# Antibody Fv designs against a phage XRE family transcriptional regulator

The target is an XRE family transcriptional regulator from unclassified Caudoviricetes, possibly a single domain of it: MSIRTQLCNIVKDLKQEYKLTYDDIVTLGEGAYHKSQLVSVIKHNGNNVSVEVITDIINSLGCSVEVHTRNRSDLQRVKKRLETLVSKG

The starting Fv, with its heavy chain (HC) and light chain (LC) each numbered sequentially: VH: EVQLVQSGAEVKKPGESLRISCKGSGYTFTDSYIEWVRQMPGKGLEWMGDIYPGDSVTTYSPSFQGHVTISADKSISTAYLQWSSLKASDTAMYYCARRRTGFDNGLAYWGQGTLVTVSS VL: DIVMTQTPLSLPVTPGEPASISCKSSQSLYQDFFGRNGLTWYLQKPGQSPQLLIYWASRRDSGVPDRFSGSGSGTDFTLKISRVEAEDVGVYYCQNMYSDPATFGQGTKLEIK

Modelled complex:
């Protein structure tokens, strides 16, 4: 599942959890996005809406997007490759 | 003014199908949740579920999941509650209701109710 | 499902006297996002649809007399009528507006004795 789809699903889930209307959410956005962009996120998987705008909607609903490192084995693989590349220099 | 006007009383037999309606006016129909509440004779209120007509997403109470269908026709500003096969235990008053806004968390507007009687 | 328990279930009152109704939820109704408790109160007068009295535990709906007040937080909520009038007769319900399903209490029948 793409990050775009995951972020759109979060907006849908929060809207349902809080029972917010489109206008309620737009009001919370304080001008950061338009109603048409919100409708696209909910109905059309964010078509023609940047991930930045989708994130702005998520932020206005009291959430934030965070990036975490993968599991330990993935990180060790990256570190091992980096060690090899640095050694060539 | 905001109004929710429900369809008239129904007398049905077990096994028959039924669709009752709730017509909303005085607000943007697609921009409000419509919620359904059952009241069995002499009993309390029971939340059945809701719909947001703007996206057609429905939510059901577990007690009613699979027993009723909630839908809406936004072209005529009308929400529906329907049964494919009525039971005597479906005899009740059915209300539709909506919130003023999500920020004012309460069912501020109620339809007049639709009495459904299911008997042989 | 959140269970809403009202007490008493029957409340006979002398006109002019105060009345108090308790509603207890099986889990906290405090919504962090709203900073408020998702608890509402309704009155259903005989033969009528329910009418909203109190939302967010303590906020009166427009047109509701100030003799009605709501209080409480978390799992324990109270509706008070400072001076009962004949028009206050009916069944009072609390409702969980915290999460789906939005369950109601059993109702408290207020009547004049």
């Amino acid at each position: 599942m793409s990050i775009r789809t995951q972020l759109c699903n979060i907006v849908k889930d929060l809207k349902q959890e809080y029972k917010l209307t489109y206008d309620d959410i737009v009001t919370l956005g304080e001008g950061a996005y338009h109603k048409s962009q919100l409708v696209s996120v909910i109905k059309h998987n964010g078509n023609n809406v940047s991930v930045e705008v989708i994130t702005d909607i998520i932020n206005s609903l009291g959430c934030s997007v965070e990036v975490h490192t993968r599991n330990r084995s993935d990180l060790q693989r990256v570190k091992k490759r980096l060690e090899t590349l640095v050694s060539k220099g | 003014e905001v109004q929710l006007v429900q369809s008239g009383a129904e007398v049905k037999k077990p096994g028959e199908s039924l669709r009752i309606s709730c017509k909303g006016s005085g607000y943007t129909f697609t921009d409000s949740y419509i919620e359904w509440v059952r009241q069995m004779p002499g009993k309390g209120l029971e939340w059945m579920g809701d719909i947001y007509p703007g996206d057609s997403v429905t939510t059901y109470s577990p007690s009613f999941q699979g027993h009723v269908t909630i839908s809406a026709d936004k072209s005529i500003s009308t929400a529906y509650l329907q049964w494919s096969s009525l039971k005597a235990s479906d005899t009740a008053m059915y209300y539709c209701a909506r919130r003023r806004t999500g920020f004012d968390n309460g069912l501020a507007y109620w339809g007049q109710g639709t009495l459904v009687t299911v008997s042989s | 499902d959140i269970v809403m328990t009202q007490t008493p279930l029957s409340l006979p009152v002398t006109p002019g006297e105060p009345a108090s109704i308790s509603c207890k939820s099986s889990q906290s109704l405090y919504q962090d996002f709203f900073g408020r408790n998702g608890l509402t109160w309704y009155l259903q007068k005989p033969g009528q649809s329910p009418q909203l009295l109190i939302y967010w535990a303590s906020r009166r709906d427009s047109g509701v007399p100030d003799r009605f007040s709501g209080s409480g937080s978390g799992t324990d909520f109270t509706l008070k009528i400072s001076r009962v009038e004949a028009e206050d007769v009916g069944v009072y319900y609390c409702q969980n507006m915290y999460s789906d399903p939005a369950t109601f209490g059993q109702g408290t029948k207020l009547e004049i004795k």

All structures and binding outcomes here are computed predictions, with no affinity measurements behind them.

## 1. HC D31->S + HC D50->P

This design ranks far worse than its parent, the starting Fv, and yields no reliable pose. In the parent, HC D31 in CDR-H1 forms a salt bridge with target K35, despite lying near the like-charged target D23. HC D50 in CDR-H2 pairs with target K19. The edits remove both charges, and proline may also distort the backbone. Neither edit is kept.

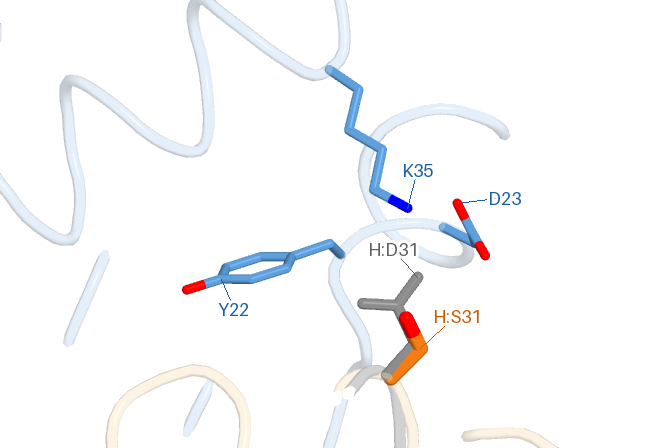
HC D31->S near target Y22, D23 and K35, with the old side chain gray, the new one orange and target residues blue. Each close-up shows one of several predicted models, with close polar atoms joined by dashes; some don't hold up in repeat predictions, and the text doesn't count them.

## 2. HC S32->G + LC F33->H

These edits are predicted to weaken binding. LC F33 in CDR-L1 rests against target Y18, L28, L61 and G62. The smaller, more polar histidine loses target L28 and probably suits this greasy patch less well. HC position 32 only grazes target T21, before and after. Nearby, HC Y33 gains a hydrogen bond to target Q16, but HC D31 loses its salt bridge and LC F34 leaves target L20.

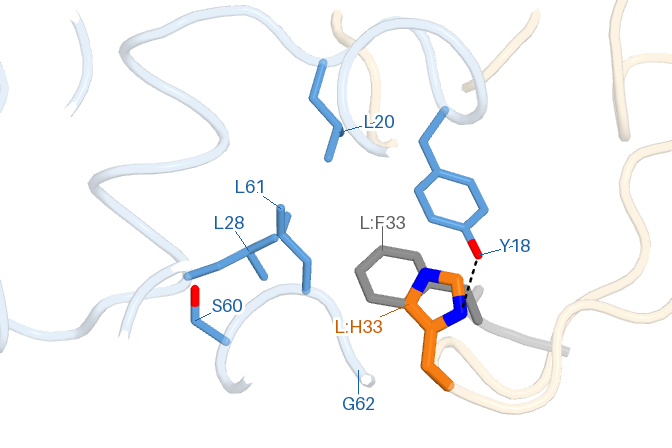
LC F33->H beside target Y18, L20, L28, S60, L61 and G62.

## 3. HC Y33->Q + HC G102->H

The pair comes out far behind in the prediction, with no dependable pose. The parent's HC Y33 hydrogen-bonds to the side chain and backbone of target K15 while lying against target K19 and L20. Glutamine can hydrogen-bond but lacks the broad ring. In CDR-H3, HC G102 bonds through its backbone to target D24, an approach that histidine might crowd.

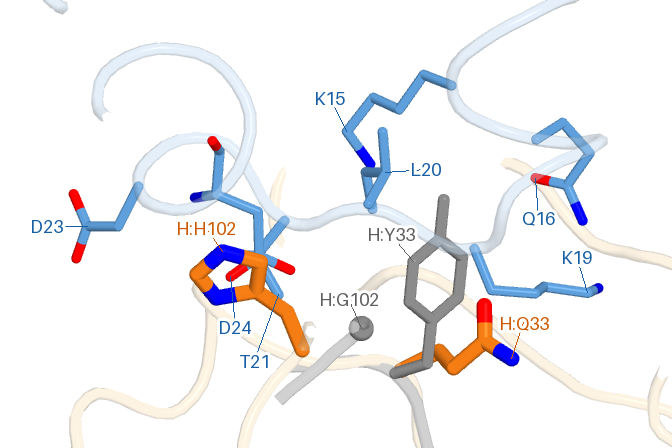
HC Y33->Q + HC G102->H laid onto the parent's pose, near target K15, K19, L20 and D24.

## 4. HC Y33->M + HC D50->K

Predicted binding is much weaker, and the model cannot place the Fv with confidence. Methionine offers a hydrophobic surface but cannot replace the tyrosine's hydrogen bonding to target K15. Lysine at HC position 50 puts a positive charge where aspartate paired with target K19, probably turning attraction into repulsion.

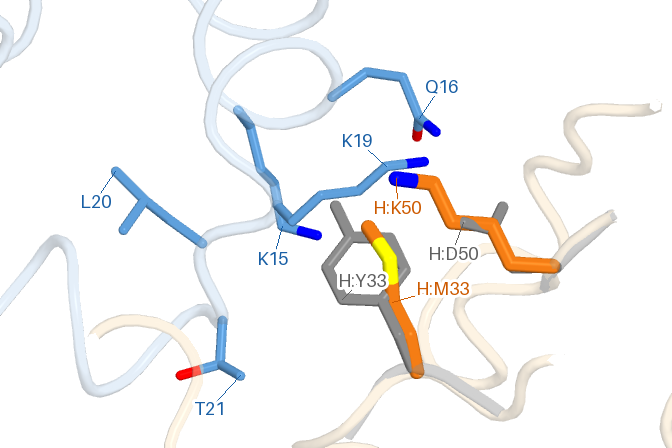
HC Y33->M + HC D50->K laid onto the parent's pose, near target K15, Q16, K19 and L20.

## 5. HC Y33->D + HC D55->Q

This combination ranks far worse and has no trustworthy pose. An aspartate near target K15 and K19 looks complementary, but it lacks tyrosine's reach and packing surface. In CDR-H2, the parent's HC D55 forms a salt bridge with target K15 and touches target I42, and glutamine removes its charge. Either loss could be responsible.

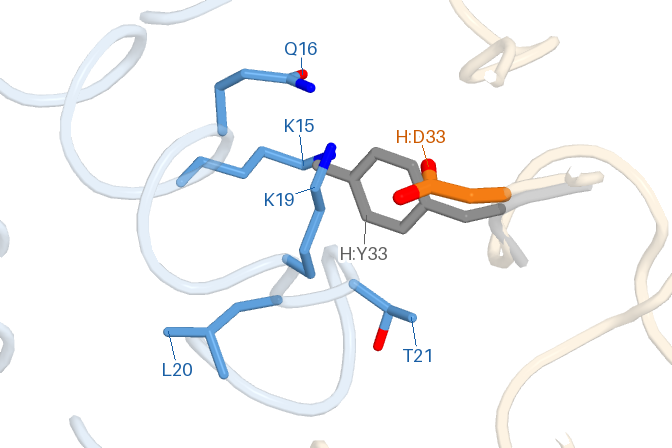
HC Y33->D laid onto the parent's pose, near target K15, K19 and L20.

## 6. HC D55->E + LC F33->Y

Although both edits are conservative, the design comes out behind in the prediction. HC E55 keeps the salt bridge to target K15 and trades contact with target I42 for a hydrogen bond to target Y22. LC Y33 bonds to the backbone of target L61 but gives up target L28 and G62.

Elsewhere, HC Y52 and G54 gain hydrogen bonds, while HC T59 loses its bond to target Q16. HC Y33 loses target L20 and its bond to the target K15 side chain. The new polar contacts apparently do not repay these losses.

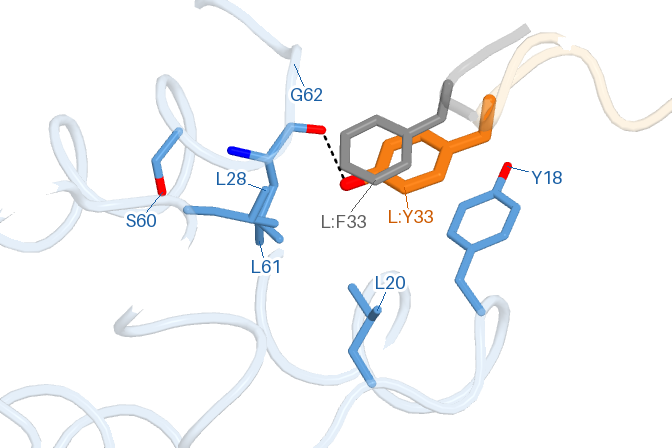
LC F33->Y beside target Y18, L28, L61 and G62.

## 7. HC D55->N + HC G102->V

The edits are predicted to weaken binding sharply, leaving the pose unresolved. Asparagine has the shape of HC D55 without the charge that pairs with target K15. Valine adds a branched side chain that may stop the CDR-H3 backbone from reaching target D24.

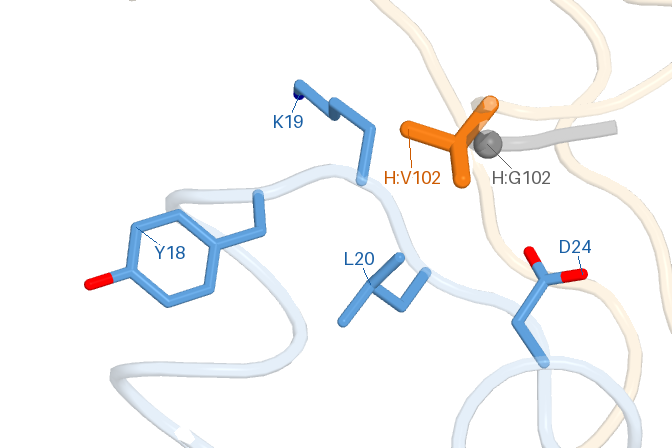
HC G102->V laid onto the parent's pose, near target Y18, K19, L20 and D24.

## 8. HC G54->S + HC G102->I

This design falls far behind in the prediction, and no convincing pose emerges. The parent's HC G54 only brushes target Y22 and K43, whereas HC G102 bonds to target D24. Glycine allows backbone angles that other residues disfavor, so either replacement could reshape its loop.

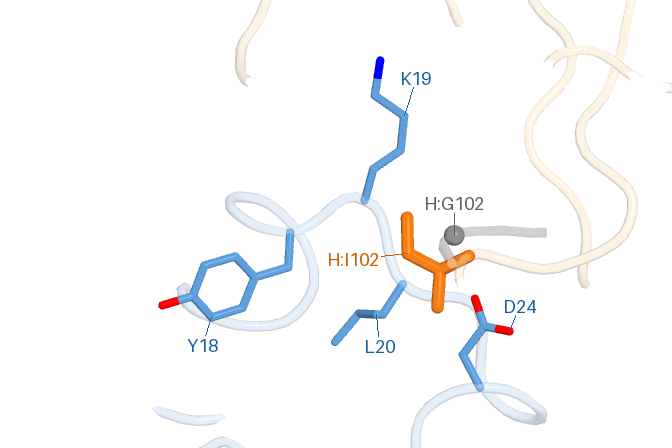
HC G102->I near target Y18, K19, L20 and D24.

## 9. HC G54->L + HC R99->Y

The result ranks far worse, with the binding position uncertain. Leucine adds bulk at the CDR-H2 glycine beside target Y22 and K43. HC R99 in CDR-H3 lies against target K19, so tyrosine might seem a way to remove a like charge. Any such benefit may be outweighed by a poorly fitting ring or by the leucine.

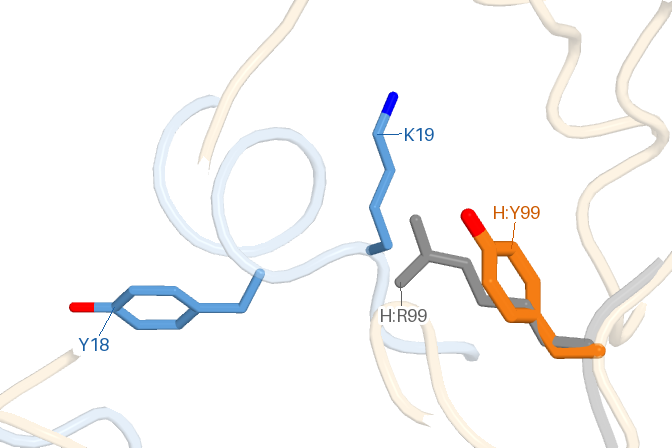
HC R99->Y laid onto the parent's pose, near target Y18 and K19.

## 10. HC Y52->F + HC V57->I

These CDR-H2 edits are predicted to strengthen binding. HC F52 keeps the ring against target K15, T21 and Y22, though it loses the hydrogen bond to the target Y22 backbone. HC I57, like the valine, only skims target Q16. The HC G54 backbone gains a hydrogen bond to target K43, which suggests that the loop settles a little differently. Neither edit can be credited alone, and both carry forward as the new parent.

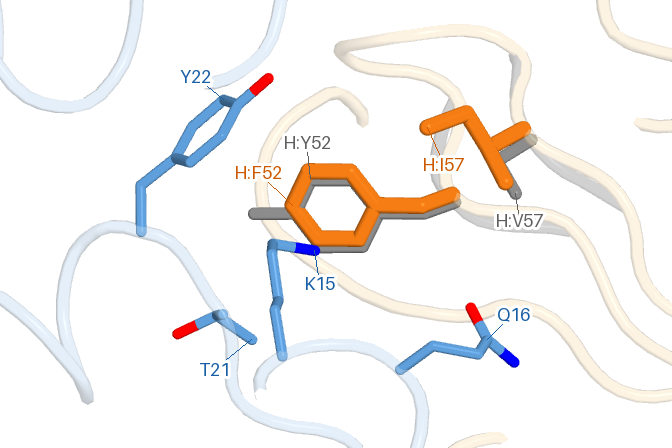
HC Y52->F + HC V57->I beside target K15, Q16, T21 and Y22.

## 11. HC D55->E + LC F33->Y

On the new parent, this pair again ranks worse. Here HC D55 rests only against target I42, and the longer glutamate adds a salt bridge to target K15 and a hydrogen bond to target Y22. However, LC Y33 loses target L28 and G62, and HC F103 loses target L20. HC D31 and Y33 gain contact with target T21, and HC Y33 bonds to the target L20 backbone. Poorer coverage of the leucines may outweigh these gains.

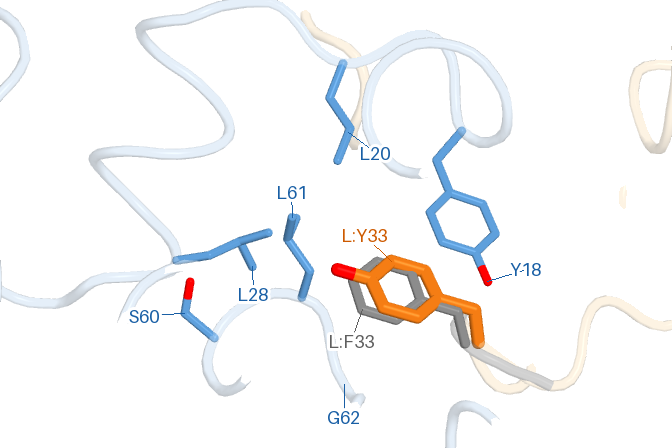
LC F33->Y beside target Y18, L20, L28 and L61.

## 12. HC G102->F + HC F103->V

Shifting the CDR-H3 phenylalanine by one position comes out far behind in the prediction. HC F102 takes over the packing of HC F103 against target L20, D24 and L28, while HC V103 makes no lasting contact. The backbone hydrogen bond to target D24 disappears. Touching the same residues seems insufficient without the original loop geometry.

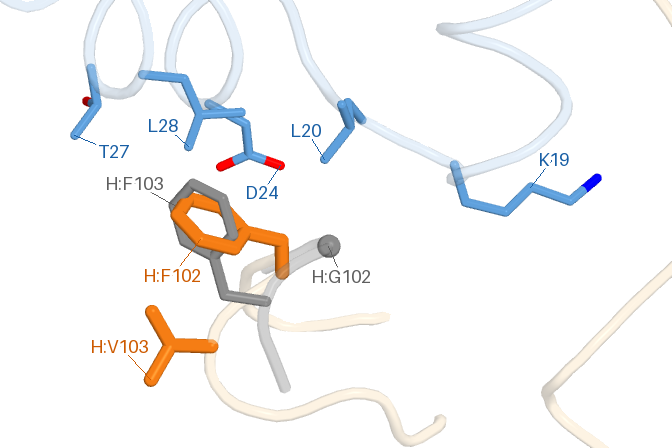
HC G102->F + HC F103->V near target L20, D24, T27 and L28.

## 13. HC T28->D + HC D104->E

This design ranks better than its parent. HC T28 in CDR-H1 has no steady contact, and the aspartate just reaches target K35, perhaps adding some electrostatic attraction. HC position 104 makes no stable contact with either side chain. HC F103 picks up target T27, while LC F33 loses target G62. These small shifts do not clearly explain the gain. Both edits join the parent.

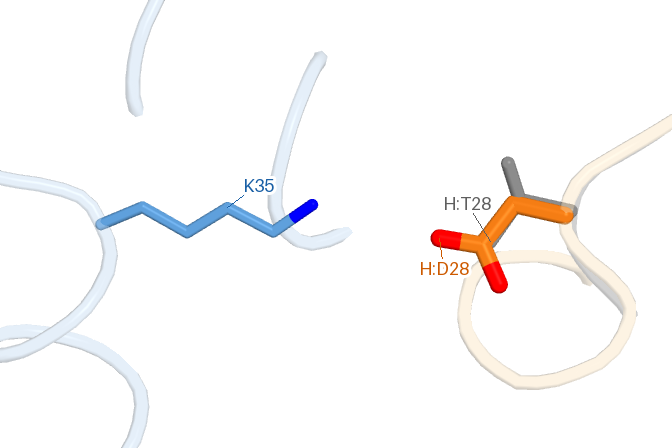
HC T28->D near target K35.

## 14. HC F52->Y + LC F33->Y

Adding a hydroxyl to each ring is predicted to weaken binding greatly. HC Y52 regains its bond to the target Y22 backbone, but HC G54 loses its bond to target K43, and HC D31 loses contacts with target Y22 and D23. LC Y33 touches target G62 and bonds to the target S60 backbone, yet again leaves target L28. Even with a new bond from HC D50 to target Q16, the added polar contacts appear not to compensate.

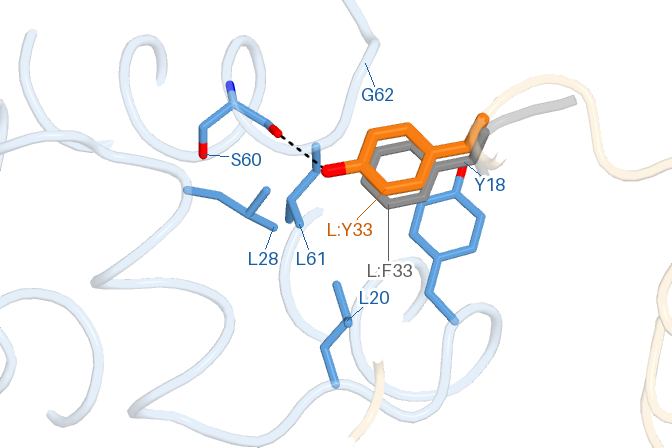
LC F33->Y beside target Y18, L28, S60, L61 and G62.

## 15. HC F52->Y + HC G102->I

These edits rank far worse than the parent. HC I102 leans on target L20 and D24 but lacks glycine's backbone hydrogen bond. HC Y52 keeps its ring contacts and bonds to target K15, and HC D55 engages target K15 and Y22. Meanwhile, HC Y33 loses its hydrogen bonding to target K15 and its packing on target L20. Dislodging that tyrosine and the CDR-H3 backbone plausibly costs more than the new contacts supply.

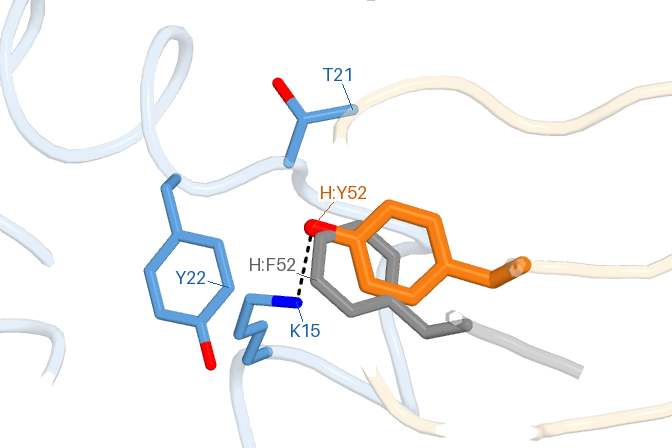
HC F52->Y beside target K15, T21 and Y22.

## What the predictions favor

Design 13 is the best overall and ranks far better than the start. It carries HC T28->D + HC Y52->F + HC V57->I + HC D104->E, and its interface is predicted with confidence.

Final sequence: VH: EVQLVQSGAEVKKPGESLRISCKGSGYDFTDSYIEWVRQMPGKGLEWMGDIFPGDSITTYSPSFQGHVTISADKSISTAYLQWSSLKASDTAMYYCARRRTGFENGLAYWGQGTLVTVSS VL: DIVMTQTPLSLPVTPGEPASISCKSSQSLYQDFFGRNGLTWYLQKPGQSPQLLIYWASRRDSGVPDRFSGSGSGTDFTLKISRVEAEDVGVYYCQNMYSDPATFGQGTKLEIK

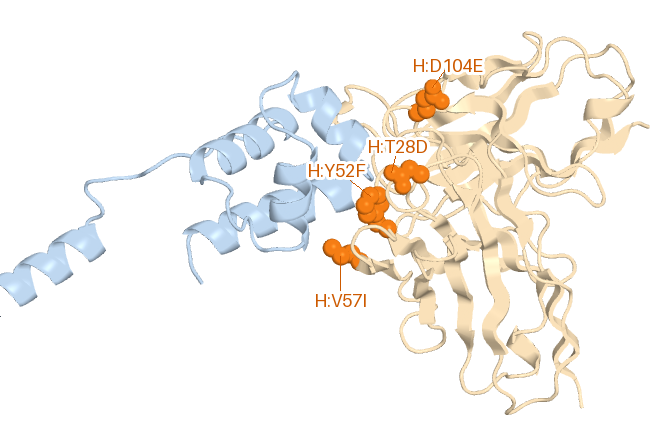
The final complex, with the target pale blue, the binder pale orange and side chains that differ from the start as orange spheres.

Every design changes two positions, so preferences for single residues are inferences. The predictions favor aromatic rings over the target's hydrophobic surface: HC F103 on target L20, T27 and L28, LC F33 on target Y18, L28 and L61, and LC F34 on target Y18 and L20. Around target K15, they favor tyrosine at HC position 33, which both packs and hydrogen-bonds, and phenylalanine at HC position 52.

Acidic side chains suit the target's lysines, with HC D50 and LC D100 pairing with target K19 and HC D31 with target K35. Glycine is favored at HC positions 54 and 102, whose backbones bond to target K43 and D24.

The predictions argue against replacing those glycines or HC Y33, removing the charge at HC D50, or making LC F33 more polar, which loses target L28 each time. Extra hydrogen bonds or salt bridges are best avoided when they come at the expense of this packing.